The starting design is a 94-residue minibinder modelled against the BON domain of DolP, an outer membrane lipoprotein from Haemophilus influenzae. Its first strand pairs with the edge of the target's sheet, while its first and third helices lie across the sheet's face.

Target sequence: KDSWLTTQVKSKMFVDGRVKATDVKVISENGEVFLLGNVTQSQANAAADIASKISGVKKVIKVFKYLD

Starting binder: MSRLKILGRLIVRAIAILKGDEKPEKELNDLRALNPEPSPGYEKIPFEIERKDKKTGKLRLIVDLEINMTEKDWNEFQDNFEEVLKETKKLLAQ

The two are predicted to dock like this:
Amino acid sequence: KDSWLTTQVKSKMFVDGRVKATDVKVISENGEVFLLGNVTQSQANAAADIASKISGVKKVIKVFKYLD
Amino acid sequence: MSRLKILGRLIVRAIAILKGDEKPEKELNDLRALNPEPSPGYEKIPFEIERKDKKTGKLRLIVDLEINMTEKDWNEFQDNFEEVLKETKKLLAQ
């Protein structure tokens, strides 16, 4: 529902580069950001850190299959 | 009821309960009890809810669930996650 927030998270991940934005599905709703995908724990933590720094984010829900 | 739909309802219910920033122990135990035992062909999918601390901006883990599902279910879950959230949100609003 919050397409602007999803776009901001994906854009920030793309610029950051610690995780491929295409490897993470981002769904945002009511200040809650869901992150899904197959990534390493380091990549998952980077994605969550990126999402947490965006204004309007209240919670980050990590739902990942960890590759390591 | 499909297993994917059950998992979605559990996730949305856990989130709704924790909006008050408290851990309802009974509900969390109920969620864990629905998790199948690990077996060949099942992947362990950690489900971690982290709340952003307004003062520090750092994430704090408030729920940690490990859900076991087949690779097929995991792929379907990811592909259909938005629909699962939308559908379960309607049910919780009743």

All structures and binding changes here come from computational prediction, with nothing measured in the lab. Each variant is compared with the reference, the best design so far. Swaps are always in the binder, and target residues are marked as such.

Say we engineer Glu50Phe + Gln78Ile into the binder, where Glu50 forms a salt bridge with target Lys62 and Gln78 only grazes DolP. Gain, loss, or no real change in binding? No real change is predicted. Phe50 keeps the backbone bond to target Val60 and rests against it and target Lys62, so nonpolar contact may offset the lost charge pair.

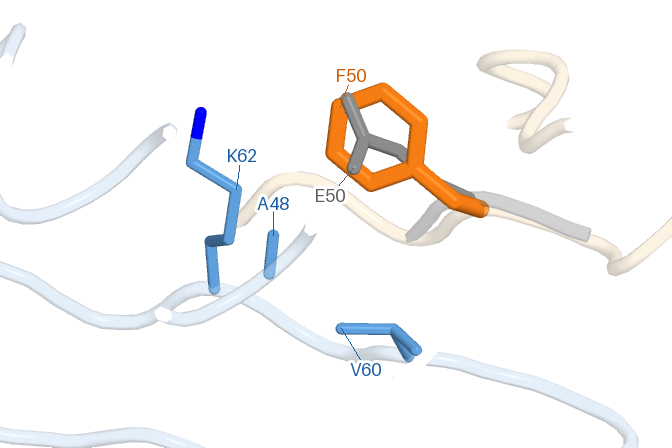
Glu50Phe, with the old side chain gray, the new one orange, and target Ala48, Val60 and Lys62 blue. Each close-up shows one of several predicted models, with close polar atoms joined by dashes; a bond that most other predictions lack is treated as absent in the text.

Up, down, or flat: binding after Lys19Glu + Glu71Tyr + Trp74Gln? Lys19 hardly reaches DolP, Glu71 pairs with target Lys65, and Trp74 covers target Gly37, Val63, Phe64 and Lys65. Far down, by prediction. Gln74 retains only a hydrogen bond to target Asn38, Tyr71 finds no lasting partner, and Glu19 nears target Glu32. Lost packing and unfavorable charge changes probably add up.

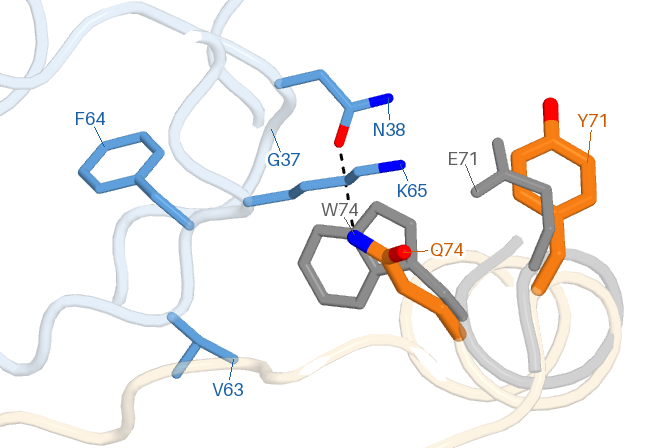
Trp74Gln + Glu71Tyr beside target Gly37, Asn38, Val63, Phe64 and Lys65.

Pro46, Ile49 and Leu85 rest on target Tyr66, Ile61 and Phe34, respectively. Does Pro46Tyr + Ile49Tyr + Leu85Trp improve complementarity? No, predicted binding is about the same. The aromatic residues keep those partners and add hydrogen bonds to target Phe64 (through the backbone), Lys59 and Glu29. Such bonds may earn little when they merely replace bonds to water.

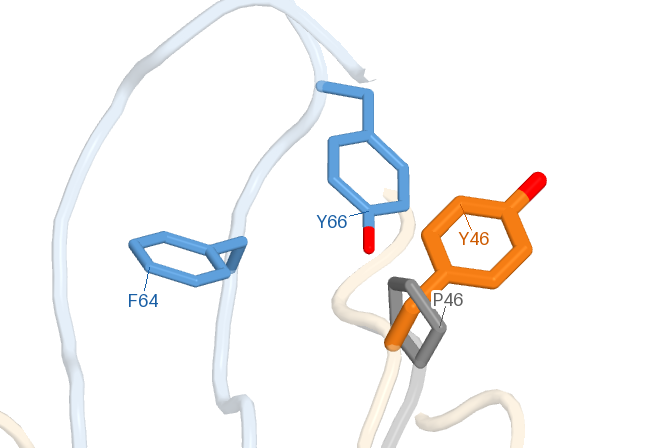
Pro46Tyr beside target Phe64 and Tyr66.

Could Ile15Ala + Pro46Ser + Leu85Val give the binder a tighter hold? Ile15 and Leu85 both touch target Phe34, and Pro46 meets target Tyr66. No, the modelled hold is probably looser. Ala15 and Val85 still reach target Phe34, but the binder shifts, Ser46 has no stable contact, and Glu43 and Ile45 leave target Lys65. Loosening that end of the strand may be the cost.

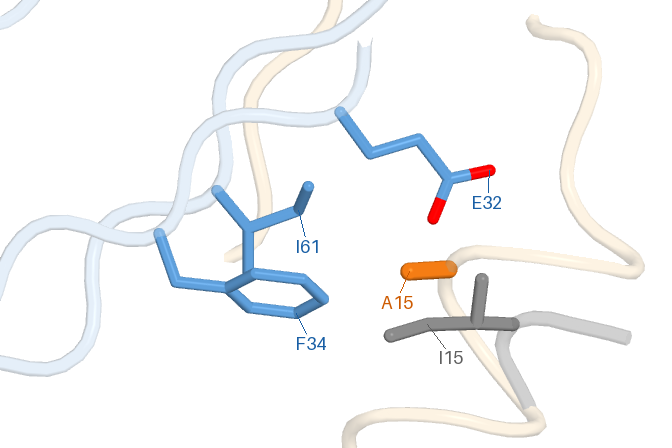
Ile15Ala beside target Glu32, Phe34 and Ile61.

Would you keep or drop Pro46Ser + Phe47Val + Glu50Phe, which replaces residues touching target Tyr66, Val63 and Lys62? Either way, expected binding hardly shifts, so the start remains the reference. Ser46 bonds to the backbone of target Phe64 and Phe50 lies on target Val60 and Lys62, but Val47 scarcely reaches DolP and Glu71 loses its salt bridge. These changes may cancel.

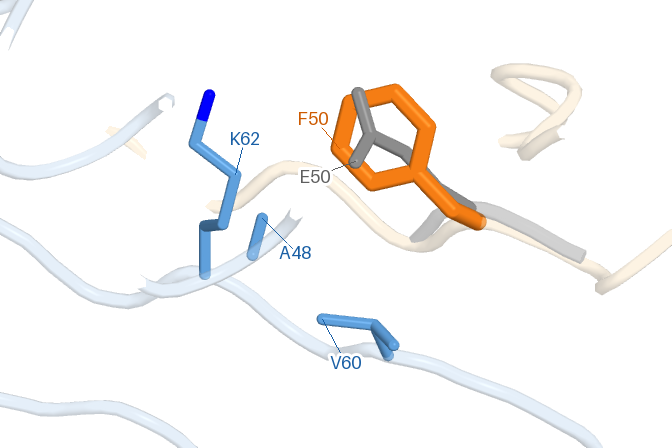
Glu50Phe beside target Ala48, Val60 and Lys62.

Say we introduce Ile15Arg + Leu18Glu + Arg51Gln. Ile15 sits on target Phe34, while the other two brush target Lys59. Gain, loss, or no real change? A predicted loss. Arg15 and Glu18 form salt bridges with target Glu32 and Lys59, but position 15 leaves target Phe34 and Glu71 parts from target Lys65. The new charge pairs seem a poor trade for the contacts given up.

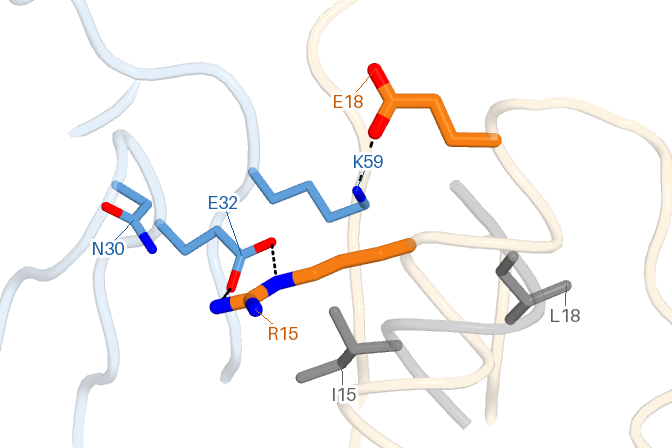
Ile15Arg + Leu18Glu near target Asn30, Glu32 and Lys59, with the reference binder laid onto the new pose.

Ile45 leans on target Lys65. Is binding up, down, or flat after Ile45Trp? Sharply down, in the prediction. Trp45 still touches that lysine, but Glu43 loses its salt bridge to it, and Glu48 loses its hydrogen bond to target Tyr66. This lone swap suggests that a bulky ring here disturbs neighboring contacts along the strand.

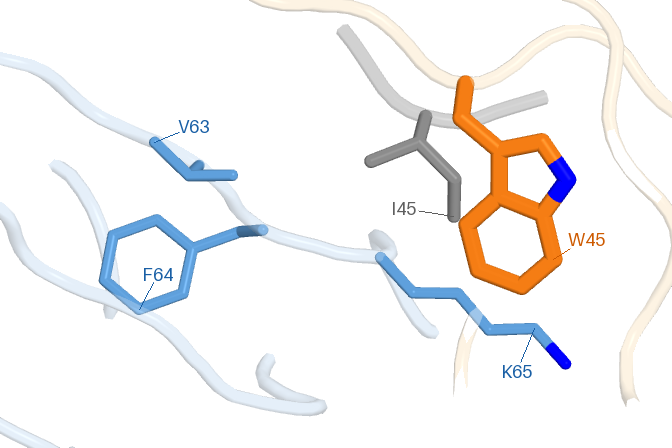
Ile45Trp beside target Val63, Phe64 and Lys65.

Does Ile11Trp + Glu50Asn + Leu85Ser improve the fit? Ile11 has no regular partner on DolP, Glu50 pairs with target Lys62, and Leu85 touches target Phe34. No, computed binding is essentially unchanged. Trp11 reaches target Ile61 and Asn50 bonds to the backbone of target Val60, perhaps compensating for the missing salt bridge and for Ser85, which makes almost no contact.

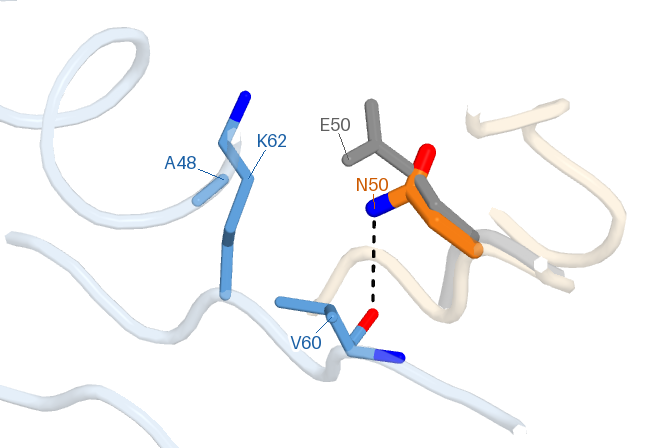
Glu50Asn beside target Ala48, Val60 and Lys62.

Could Pro46Ser alone, replacing the proline against target Tyr66, tighten the hold? No, the predicted hold stays similar. Serine has the backbone NH that proline lacks, and it pairs with target Phe64 while still touching the tyrosine. Elsewhere, Glu71 loses its salt bridge and Lys19 approaches the like-charged target Lys59, which may absorb any benefit.

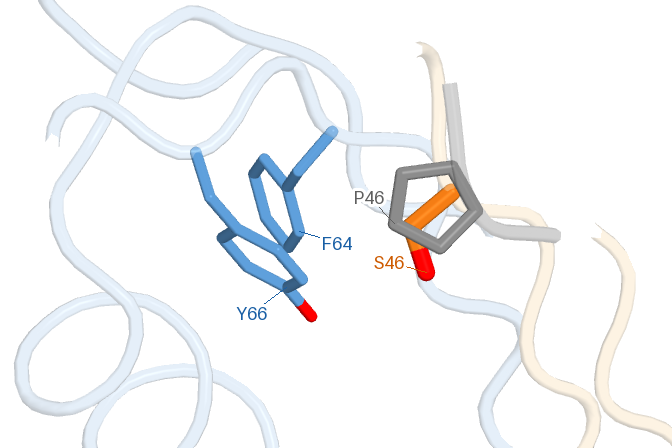
Pro46Ser beside target Phe64 and Tyr66.

Phe47 rests on target Val63, Glu50 pairs with target Lys62, and Leu85 meets target Phe34. Would you keep Phe47Val + Glu50Phe + Leu85Val or drop it? Keep it: predicted binding improves, and this becomes the reference. Val47 still touches target Val63, Phe50 covers target Val60 and Lys62, and Val85 settles among target Ile27, Glu29 and Phe34. A better nonpolar fit is plausible, but each swap has also appeared in a variant that brought no gain, so the credit belongs to the combination.

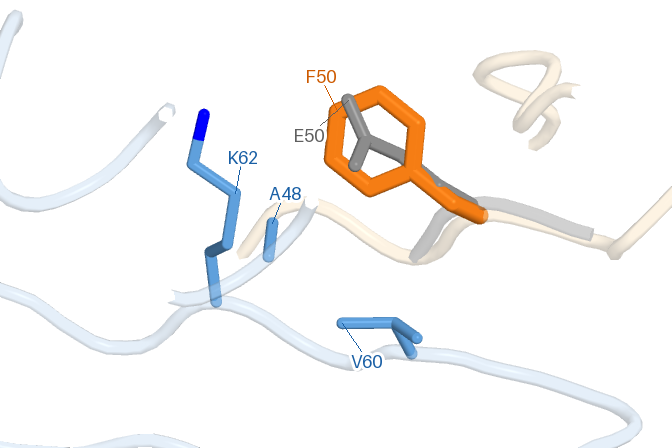
Glu50Phe with target Ala48, Val60 and Lys62.

Say we put Pro46Ser into this new reference, where Pro46 still lies against target Tyr66. Gain, loss, or no real change? No real change in computed binding, and the swap is not retained. The backbone bond to target Phe64 forms again, and Glu48 regains its packing against target Lys62, but apparently these are not enough.

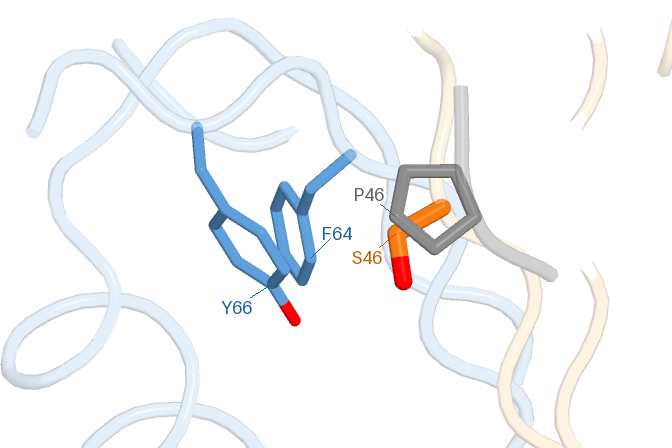
Pro46Ser with target Phe64 and Tyr66.

Up, down, or flat: binding after Lys44Pro + Pro46Ser? Lys44 makes no consistent contact with DolP, and Pro46 touches target Tyr66. Slightly up, by prediction, and both swaps join the reference. Ser46 pairs with target Phe64 and Trp74 extends to target Leu36, though Val47 eases off target Val63. Since Pro46Ser alone is flat, Pro44 seems to matter, by itself or with the serine. It only skims the target, so it may act by stiffening the backbone.

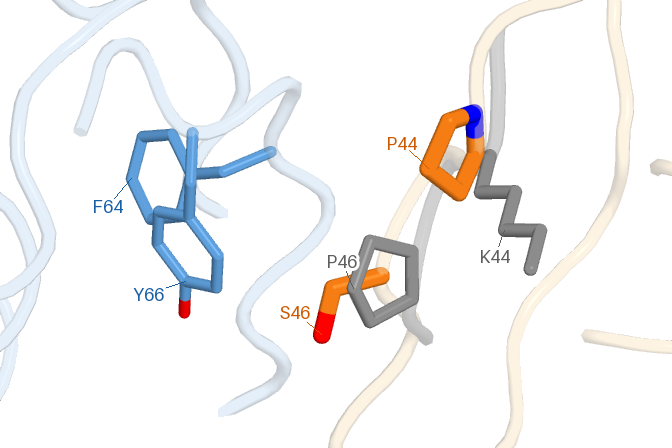
Lys44Pro + Pro46Ser beside target Phe64 and Tyr66.

Ser46 now contacts target Phe64 and Tyr66, while Val47 and Gly57 lightly brush target Val63 and Ser52, respectively. Does Ser46Ile + Val47Tyr + Gly57Ala improve complementarity? No, predicted binding is much worse. The binder cannot be placed reliably, so there are no contacts to explain why. Added bulk on the pairing strand or the loss of glycine's backbone freedom could contribute.

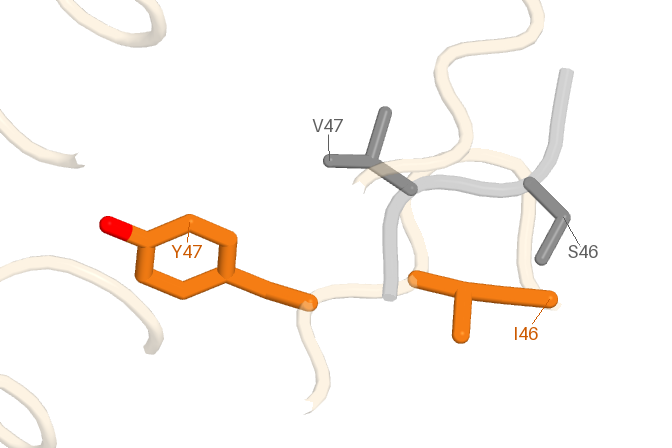
Ser46Ile + Val47Tyr, with the reference binder laid onto the new pose.

In the reference, Ile15 touches target Glu32, Phe34 and Ile61, and its backbone bonds to target Lys59. Could Ile15Ala give a tighter hold? Yes, a tighter hold is predicted, and this variant becomes the reference. Ala15 keeps all but the glutamate contact, while Val12 reaches target Phe34 and the Ala16 backbone bonds to target Lys59. The smaller side chain likely lets the first helix sit closer. The same swap was part of a probably weaker variant earlier, so its surroundings appear to matter.

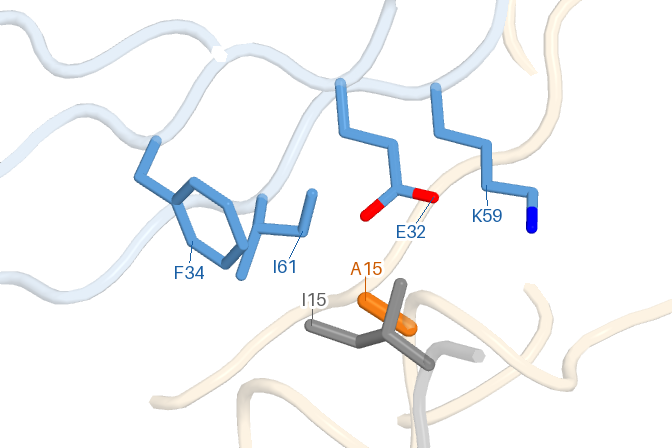
Ile15Ala beside target Glu32, Phe34, Lys59 and Ile61.

Would you keep or drop Ser46Ala + Gln78Ile? Ser46 pairs with target Phe64 and touches target Tyr66, and the Gln78 backbone bonds to target Lys25. Either way, modelled binding stays level, and the reference stands. Ala46 and Ile78 reproduce those contacts, probably because backbone hydrogen bonds need neither original side chain.

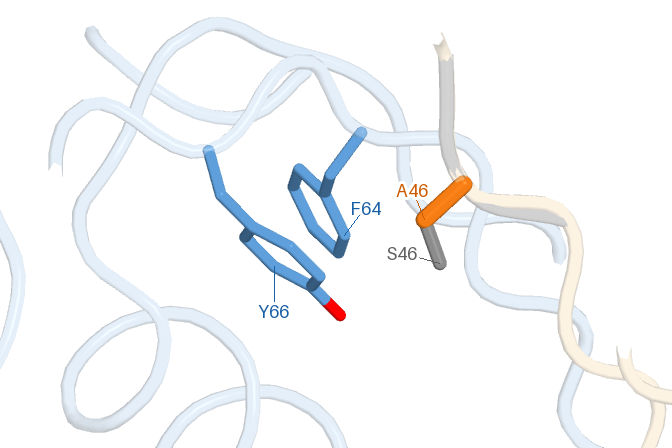
Ser46Ala beside target Phe64 and Tyr66.

Say we make Ala15Tyr + Ala16His + Leu59Ile. Ala15 nestles against target Phe34 and Ile61, both alanines bond to target Lys59, and the binder's Leu59 rests on target Ala48, Ser52 and Val60. Gain, loss, or no real change? A large predicted loss. Tyr15 bonds to target Glu32 but leaves target Phe34, the backbone bonds to target Lys59 vanish, and Ile59 misses target Val60. The larger residues may prop the helix away, though no single swap can be blamed.

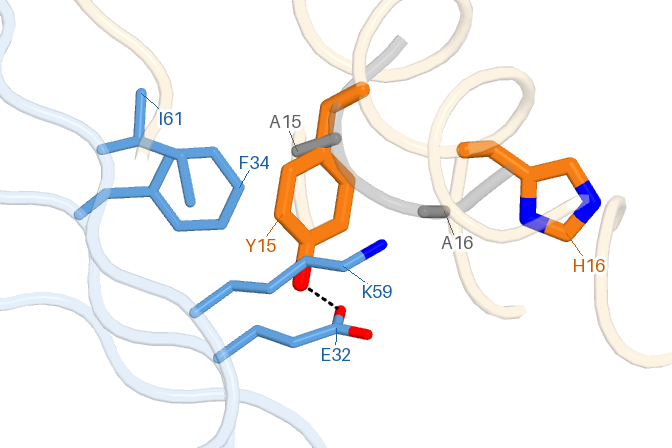
Ala15Tyr + Ala16His beside target Glu32, Phe34, Lys59 and Ile61.

The best design overall carries Ile15Ala + Lys44Pro + Pro46Ser + Phe47Val + Glu50Phe + Leu85Val. It is predicted to bind far better than the start, and its interface is modelled with confidence.

Final binder: MSRLKILGRLIVRAAAILKGDEKPEKELNDLRALNPEPSPGYEPISVEIFRKDKKTGKLRLIVDLEINMTEKDWNEFQDNFEEVVKETKKLLAQ

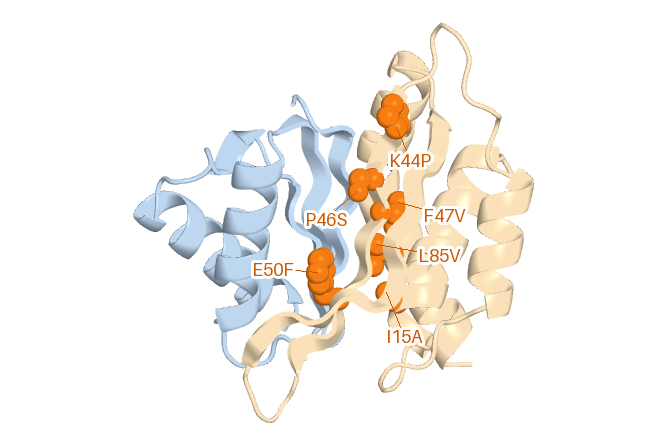
The final complex, with the target pale blue, the binder pale orange, and side chains that differ from the start as orange spheres.

Against this target, the predictions favor a binder strand that extends the sheet, with positions 46, 48, 50 and 52 pairing backbone to backbone with target Phe64, Lys62, Val60 and Lys58. Serine or alanine suits position 46, and proline at 44 adds a little alongside the serine. Glutamate at 48 complements target Lys62, and phenylalanine at 50 is favored together with valines at 47 and 85.

Across the sheet's face, they favor nonpolar cover: a broad tryptophan at 74 over target Leu36 and Val63 to Lys65, Phe77 on target Leu36, Phe81 and Val85 around target Ile27 and Phe34, and a small alanine at 15 against target Phe34 and Ile61. The binder's Leu59 adds packing against the target's helix. The predictions argue against tryptophan at 45 and, less directly because the swaps came in groups, against large residues at 15 and 16 or giving up Trp74. Extra hydrogen bonds and salt bridges do not reliably raise predicted binding, especially when existing packing is lost along the way.